# Shaping a minibinder for a response regulator receiver protein

The target is a response regulator receiver protein from Campylobacterales.

Target sequence, possibly a single domain of the protein: MKKILIFENEYADHEPAFKAINLLSFDNQLQITQYNTSQELTNISNIDAYDAIIIDIDLSLKSHKDGFGIIQDIDTFNKDVLKKVMVLTGSSKVEEKLIEQGYDIRVAIKPIDIDQIADMLKDILK

Starting minibinder sequence: SEVERRFQKEYKKVKEKVDKMPKNGEEYDSLSLALEFFARQTFDRNGSVSDEELEKILNQLRKLKKLLQ

Structure prediction before any mutation:
């Protein structure tokens, strides 16, 4: 059983895709925890409990931090945890922005391609 | 298109199998949500899914059908 943390304020729109991924590519062995906002992760050290982290960059205004802010907090806490991170976004410019900030993080562009997400997760979870 | 017709035929077969399952279990809930992903490929066609992409998704649906055997 692998533990996955997802930051996504519109998860209901994507949950069917993640169920298909889990069932078809992971034998239903992923345990998914989902937060709408950055502050639902009450202590950054709790990030260590997860085997992979999926961050939607474009969190709602109700979130104290957007996905870039979450990445920065993870980096400050433990840079090695960034190896477990992938980004999900509707914006083609996000990867360039991450590189400008000095990050080498996998980026998937919405709409979700379940094969692409599964391949990225398998690479993280090796 | 022919890919759409083949997809809808396979979807109906898988849905019939899932609809016969006990509805009080986590397995049914997971399969029902996964099927919702496949159903959306049929309904959200305006620039969302090409026939080539739908062929890939059809192959994944056939994998799901095998899991239900």
């Amino acid at each position: 059983m692998k533990k996955i943390l997802i930051f996504e304020n519109e998860y209901a729109d994507h949950e069917p895709a993640f169920k298909a991924i889990n069932l078809l590519s992971f034998d239903n062995q992923l345990q998914i925890t989902q937060y709408n906002t950055s502050q639902e992760l009450t202590n950054i050290s709790n990030i260590d409990a997860y085997d992979a982290i999926i961050i939607d960059i474009d969190l709602s205004l109700k979130s104290h931090k957007d996905g870039f802010g979450i990445i920065q907090d993870i980096d400050t806490f433990n840079k090695d945890v960034l190896k477990k991170v992938m980004v999900l976004t509707g914006s083609s410019k996000v990867e360039e922005k991450l590189i400008e900030q000095g990050y080498d993080i996998r980026v998937a562009i919405k709409p979700i391609d379940i094969d692409q997400i599964a391949d990225m997760l398998k690479d993280i979870l090796k | 298109s022919e890919v759409e017709r083949r997809f809808q035929k396979e979807y109906k077969k898988v849905k019939e199998k899932v609809d016969k399952m006990p509805k009080n279990g986590e397995e049914y809930d997971s399969l029902s949500l996964a099927l919702e992903f496949f159903a959306r490929q049929t309904f959200d066609r305006n620039g969302s899914v090409s026939d080539e992409e739908l062929e890939k998704i059809l192959n994944q649906l056939r994998k799901l059908k095998k899991l239900l055997q």

Every structure and every effect on binding described here comes from computation, not from experiment.

## The binder's second helix and the target's E15 to N28

The first step, S30->W/K63->I, comes out far behind the starting design in the prediction. Both original residues are marginal: S30, on the binder's second helix, only grazes the target's K19 and N28, while K63, on the third helix, brushes the target's L24. With two hydrophobic side chains in their place, the binder has no reliable position on the target. Tryptophan may be too bulky here, but either replacement could be responsible. The starting design remains the template, the best design so far on which the next step builds.

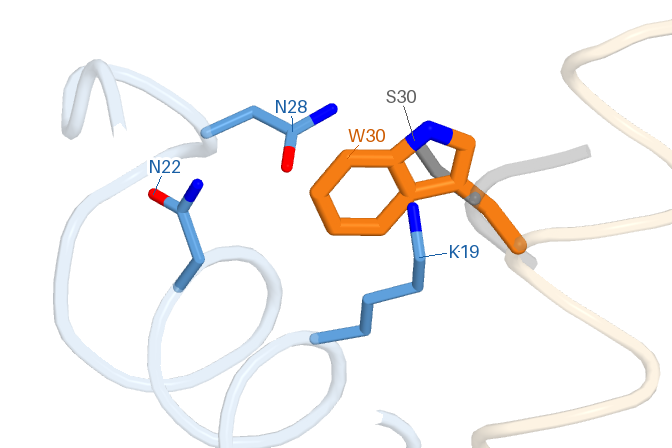
S30->W beside the target's K19, N22 and N28, with the old side chain in gray, the new one in orange and target residues in blue. Each close-up shows one of several predicted models, with close polar atoms joined by dashes; the text goes by what most predictions agree on, which may be fewer bonds.

Next is L33->K, which comes out ahead in the prediction and becomes the template. The leucine rests against the target's E15 and K19, and the lysine keeps both contacts while adding P16. Lysine's long hydrocarbon stem can pack much as leucine does, and its positive tip may suit the acidic E15, although no salt bridge appears. The gain comes even as the binder's F38 loses its packing against the target's L24, and the binder's L64 and L67 lose theirs against the target's L23.

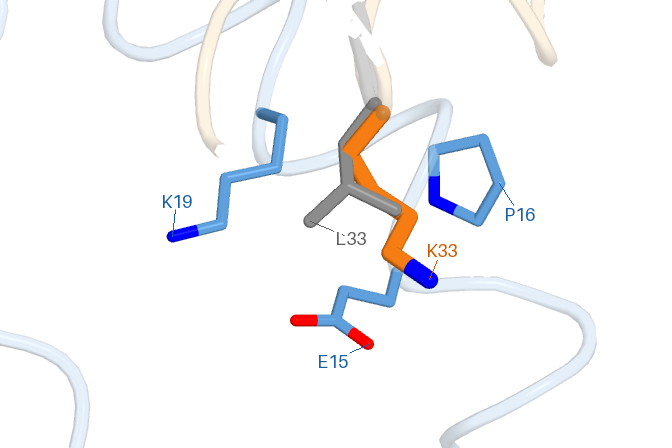
L33->K with the target's E15, P16 and K19.

With F37->H, the prediction is about level. The phenylalanine covers the target's P16, A17, A20 and I114, and the smaller histidine ring reaches all but A20. Elsewhere, the binder's D29 and K33 form salt bridges to the target's K19 and E15, respectively, and the binder's L64 regains the target's L23, with no net benefit. Either flat ring seems to serve on this nonpolar patch, and the template keeps F37.

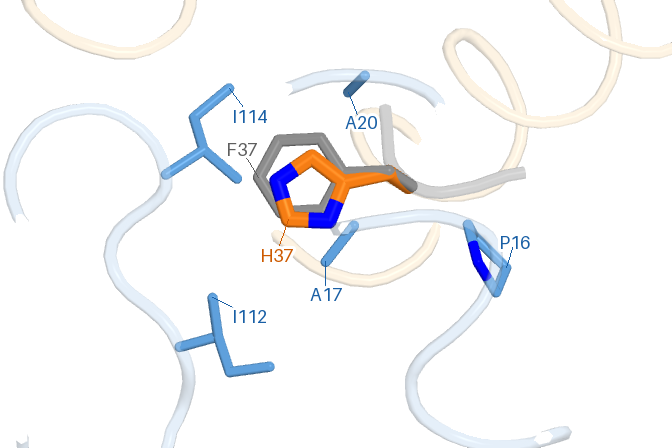
F37->H among the target's P16, A17, A20, I112 and I114.

The pair S30->D/F37->H comes out ahead in the prediction, and both replacements enter the template. Where serine only skims the surface, aspartate forms a salt bridge with the target's K19, hydrogen-bonds to its N28 and leans on its L23. The histidine again gives up the target's A20, and the binder's R40 adds packing against the target's D13. Since F37->H alone makes little difference, the aspartate is the likely source of the gain: its short, negative side chain can engage a lysine and an amide at once.

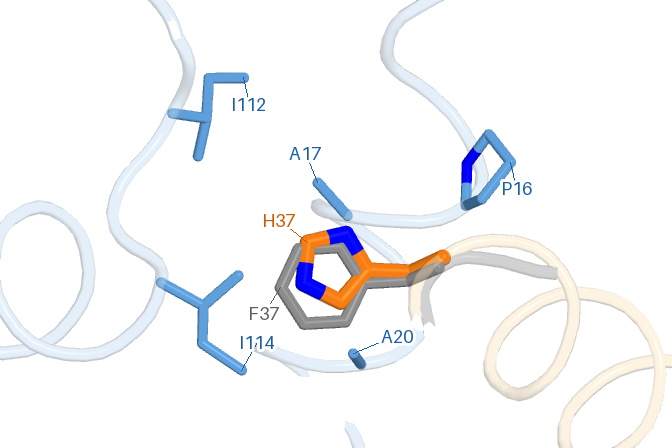
The F37->H replacement of this step, with the target's P16, A17, A20, I112 and I114.

K33->M/H37->M lands far behind in the prediction and is dropped. In the template, K33 lies along the target's E15, P16 and K19, and H37 sits on the target's P16, A17 and I114. The double methionine variant yields no trustworthy complex. It exchanges a charge and a rigid ring for two flexible, neutral chains, and either loss might matter.

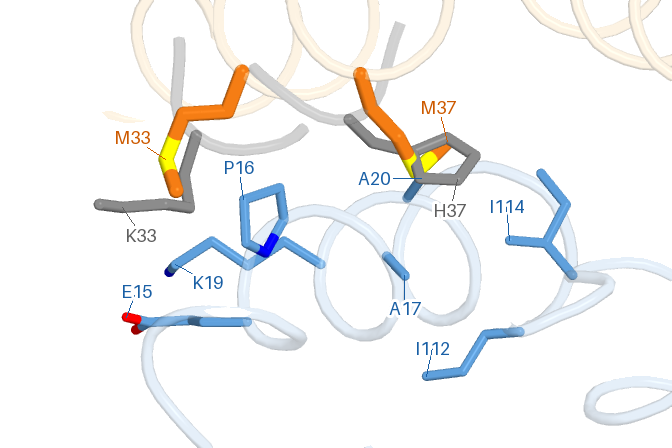
K33->M and H37->M near the target's E15, P16, A17, K19 and I114.

The step A34->Q/F38->Y also comes out far behind in the prediction, leaving the template as it is. The binder's A34 fits against the target's K19 and A20, whereas its F38 has only glancing contact with the target's A20, L24 and I114. The variant cannot be placed with confidence. Alanine lets two helices approach closely, so glutamine may wedge them apart, though the added tyrosine hydroxyl could also be unwelcome among nonpolar neighbors.

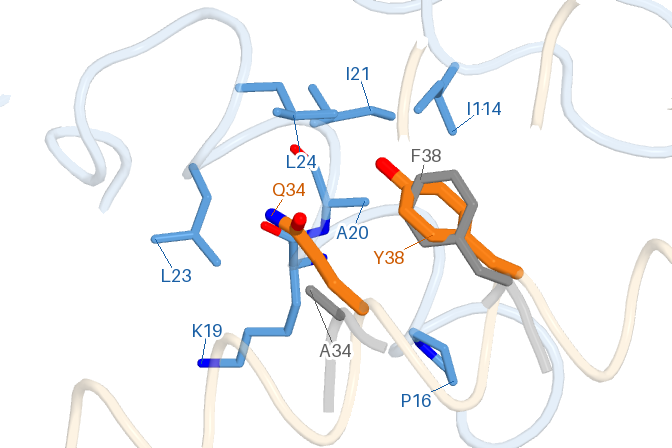
A34->Q and F38->Y laid onto the template's pose, near target residues including K19, A20, L23, L24 and I114.

## The third helix and the loop before it

For D30->L/L67->S, the prediction puts the variant far behind, and neither replacement is kept. Leucine cannot reproduce the aspartate's salt bridge to the target's K19 or its hydrogen bond to N28. On the third helix, serine offers little of the greasy surface that L67 lays against the target's L24. No dependable binding arrangement emerges, plausibly because polar and hydrophobic contacts are removed together.

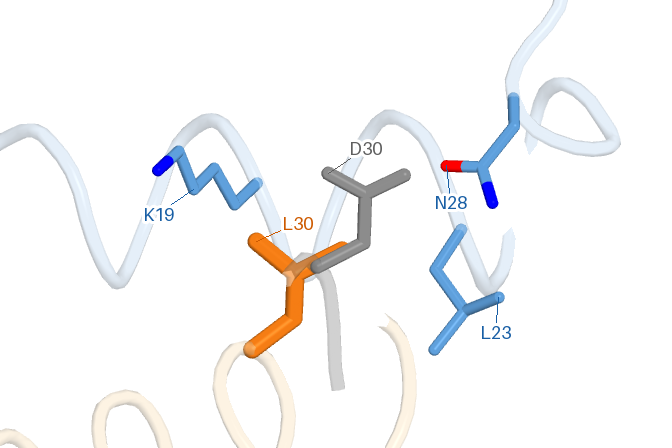
D30->L with the target's K19, L23 and N28.

Q60->L/L67->I falls far behind the template in the prediction and is set aside. The binder's Q60 does two jobs, resting against the target's I114 and D115 and hydrogen-bonding to D115. Leucine could supply only the packing. Isoleucine at 67, meanwhile, branches closer to the backbone than leucine and may meet the target's L24 differently. The variant's placement is too uncertain to tell these effects apart.

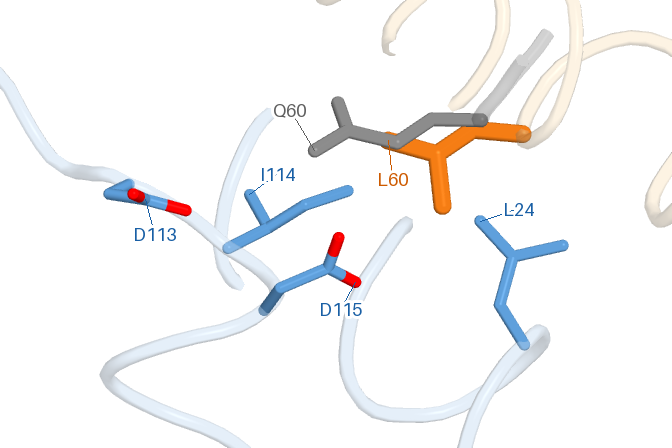
Q60->L with the target's L24, D113, I114 and D115.

A loop replacement, N46->I, comes out far behind in the prediction. The asparagine has no lasting contact with the target, yet with isoleucine there the binder finds no convincing position. The contacts do not explain this. Asparagine often adopts turn geometries that isoleucine resists, so the loop may be needed to align the binder's helices. N46 stays.

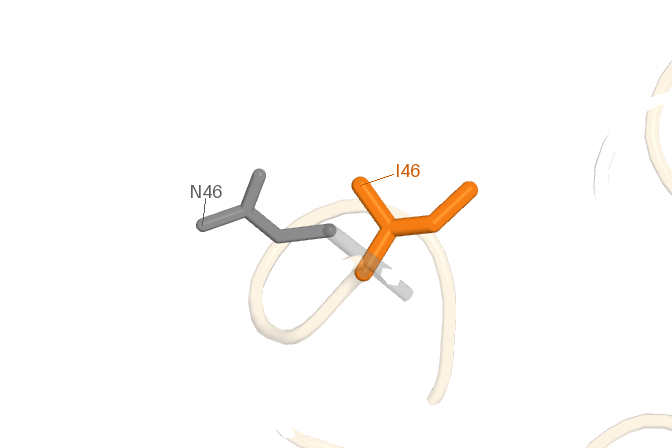
N46->I, with no target residue near enough to be drawn.

L64->M likewise ends up far behind in the prediction, so the leucine is retained. It sits against the target's L24 in the template, while the methionine variant gives no well-defined complex. Both side chains are hydrophobic and similar in size, which suggests that this position depends on leucine's branched shape, either to meet the target or to support the binder's own fold.

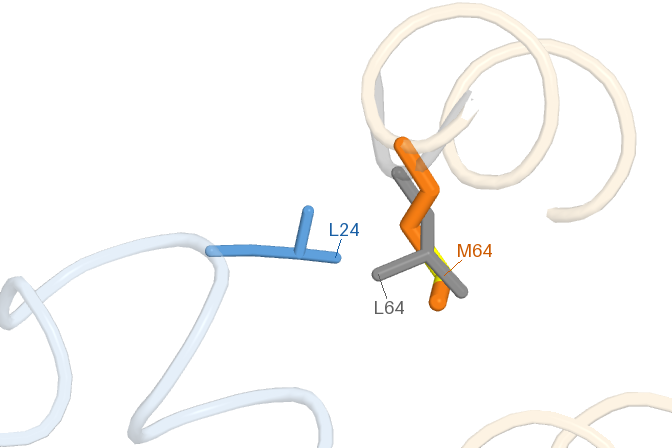
L64->M laid onto the template's pose, beside the target's L24.

With F38->D/L67->I, the design comes out far behind in the prediction, and the template stands. F38 lies just at the edge of the target's A20, L24 and I114, and L67 contacts that same L24. The variant has no reliable pose to inspect. A charge in such nonpolar surroundings is probably costly, but isoleucine at 67 also features in the earlier loss with Q60->L and may share the blame.

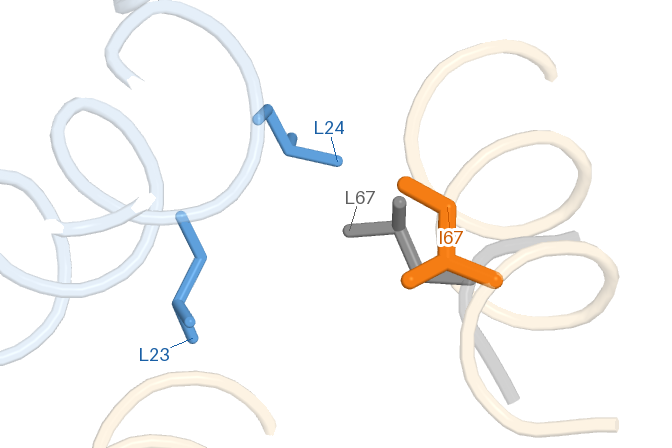
L67->I laid onto the template's pose, with the target's L23 and L24.

## The contacts around the target's P16 and K19

The reversal H37->F comes out roughly even in the prediction, so histidine remains in the template. Both rings touch the target's P16, A17 and I114. Around them, the binder's Q60 gains the target's L24, its R40 stops packing against the target's D13 and P16, and its K56 loses a salt bridge to the target's D113. The two rings now look interchangeable with either serine or aspartate at binder position 30, which strengthens the case that D30 drives the earlier gain.

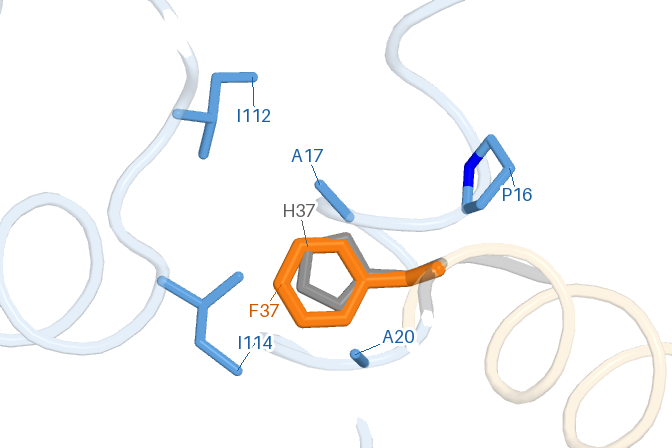
H37->F among the target's P16, A17, A20, I112 and I114.

D30->A comes out behind in the prediction, and the aspartate stays. Alanine still touches the target's L23 but cannot make the salt bridge to K19 or the hydrogen bond to N28. The binder's A34 and R40 lose some packing too. Salt bridges appear from the binder's D29 to the target's K19 and from its K33 to the target's E15, without making up the difference. A nearby negative charge is apparently a poor substitute for one placed to reach both K19 and N28.

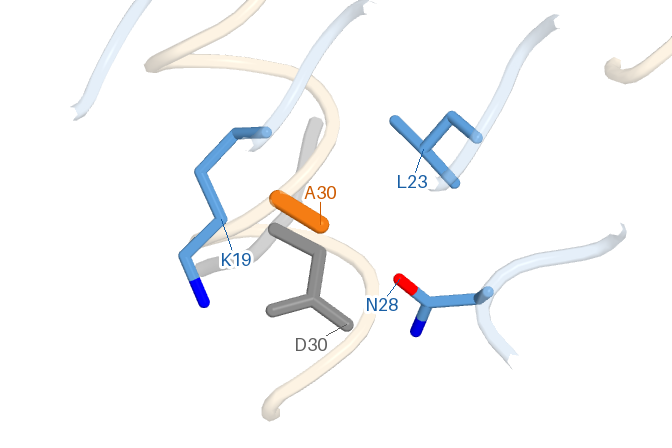
D30->A with the target's K19, L23 and N28.

After K33->R/R40->N, the design is far behind in the prediction and is discarded. Arginine at 33 forms a salt bridge with the target's E15 and still lies against K19, but it no longer covers P16. At 40, the original arginine hydrogen-bonds to the backbone of the target's D13 and rests on D13 and P16, while the shorter asparagine merely grazes P16. The bridge between the binder's K56 and the target's D113 also disappears. Whichever replacement matters more, a new salt bridge does not guarantee a better interface.

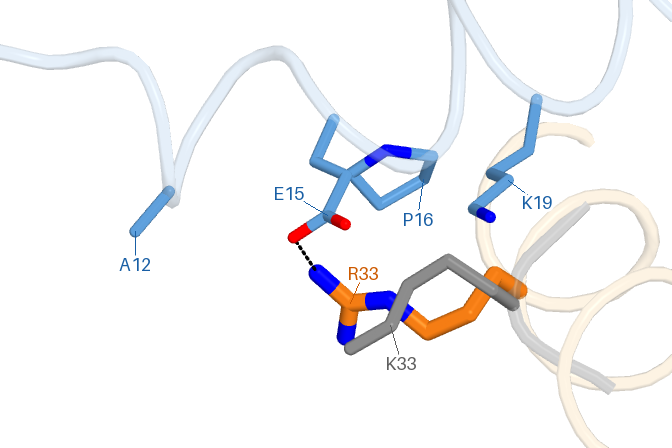
K33->R with the target's A12, E15, P16 and K19.

## From the target's L23 across to D13

E4->L/L31->F comes out ahead in the prediction, and both replacements are carried into the template. Position 31 contacts the target's L23 before and after, and phenylalanine may offer that leucine a broader surface. Position 4, on the binder's first helix, makes no consistent target contact in either form, so any contribution is presumably indirect. The binder's K56 also gains packing against the target's D115, while its R40 loses packing against the target's D13. Neither replacement is tested alone, so the credit belongs to the pair.

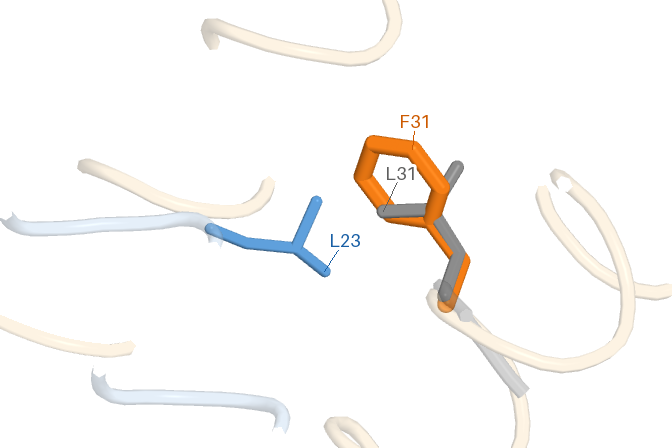
L31->F beside the target's L23.

The prediction places K33->R/L64->Q far behind this new template, which is kept. In the template, K33 spans the target's E15, P16 and K19, and L64 meets the target's L24. The variant settles into no credible complex. A polar glutamine seems a poor fit at a position where even methionine fares badly, although arginine at 33 is now part of a second large loss as well.

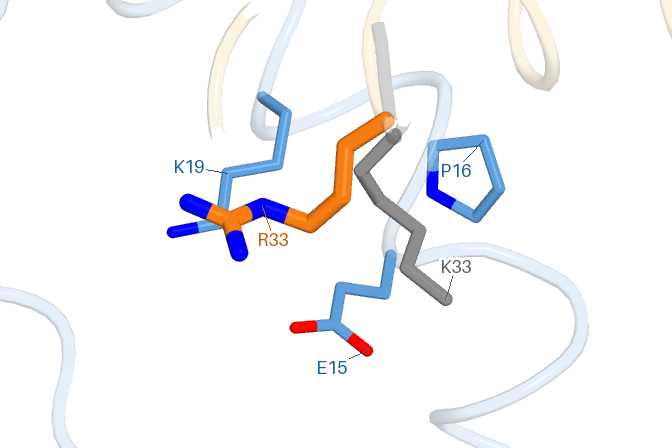
K33->R laid onto the template's pose, with the target's E15, P16 and K19.

F31->Y/R40->W is about on a par with the template in the prediction and is not adopted. Tyrosine keeps the contact with the target's L23. Tryptophan gives up the hydrogen bond to the backbone of the target's D13 and finds no stable contact of its own, and the binder's K56 slips off the target's D115. That hydrogen bond therefore looks dispensable, unless the tyrosine is offsetting its loss.

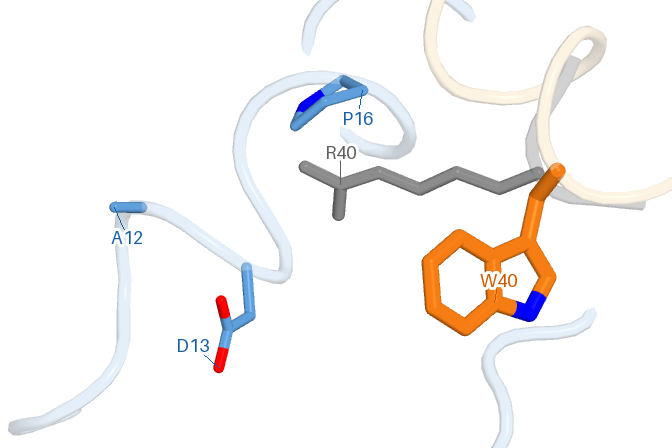
R40->W with the target's A12, D13 and P16.

F31->Y/K33->F comes out behind in the prediction, leaving the template unchanged. Tyrosine again rests on the target's L23, and the binder's K56 again loses the target's D115. Phenylalanine at 33 touches the target's E15 and K19 but misses P16, just as the original leucine does. Because the tyrosine is tolerated in the previous step, losing the lysine is the likelier cause.

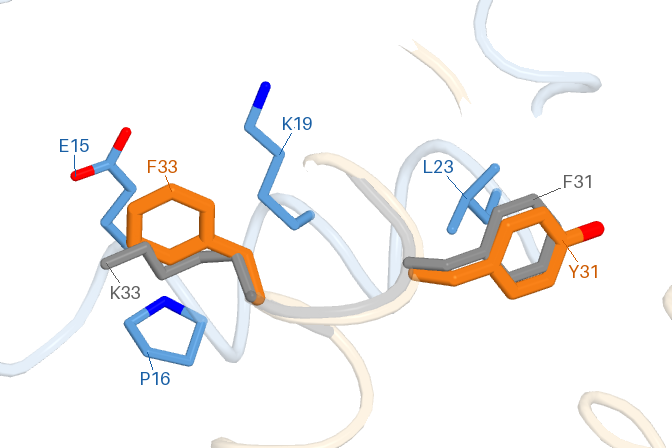
F31->Y and K33->F with the target's E15, P16, K19 and L23.

## The interface as a whole

The best design carries E4->L/S30->D/L31->F/L33->K/F37->H. It comes out far ahead of the starting design in the prediction, with a confidently modelled interface.

Final sequence: SEVLRRFQKEYKKVKEKVDKMPKNGEEYDDFSKALEHFARQTFDRNGSVSDEELEKILNQLRKLKKLLQ

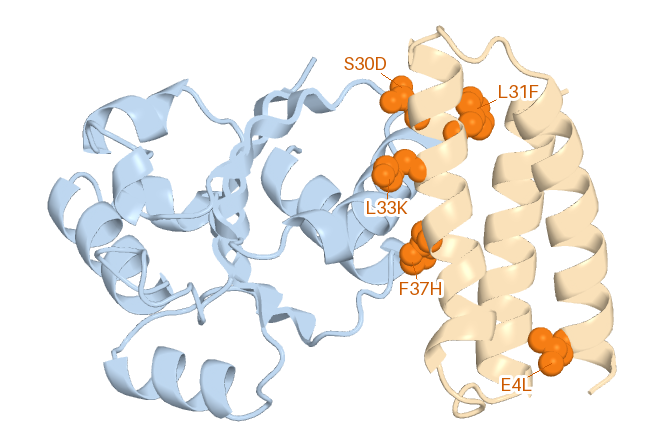
The whole final complex, with the target in pale blue, the binder in pale orange and the side chains that differ from the start as orange spheres.

The predictions favor a second helix with two well-placed charged residues. Binder position 30 does best with aspartate, which pairs with the target's K19 and hydrogen-bonds to its N28. Position 33 does best with lysine, the only residue seen there to cover the target's P16 along with E15 and K19. Around these, the favored design has an aromatic ring at 31 against the target's L23, introduced together with leucine at 4, and a small alanine at 34 against the target's K19 and A20. Either histidine or phenylalanine serves at 37, over the target's P16, A17 and I114. The binder's E36 also rests on that proline, while its R40 appears less essential.

On the third helix, the predictions favor keeping leucines at 64 and 67 against the target's L24 and L23, and glutamine at 60 against its I114 and D115, with the binder's K56 bridging to the target's D113 nearby. The clearest things to avoid are trimming D30 to alanine, exchanging L64 for methionine and putting isoleucine in the loop at 46. On the weaker evidence of paired replacements, the predictions also disfavor large hydrophobic residues at 30, giving up the lysine at 33, added bulk at 34 and polar groups at 38.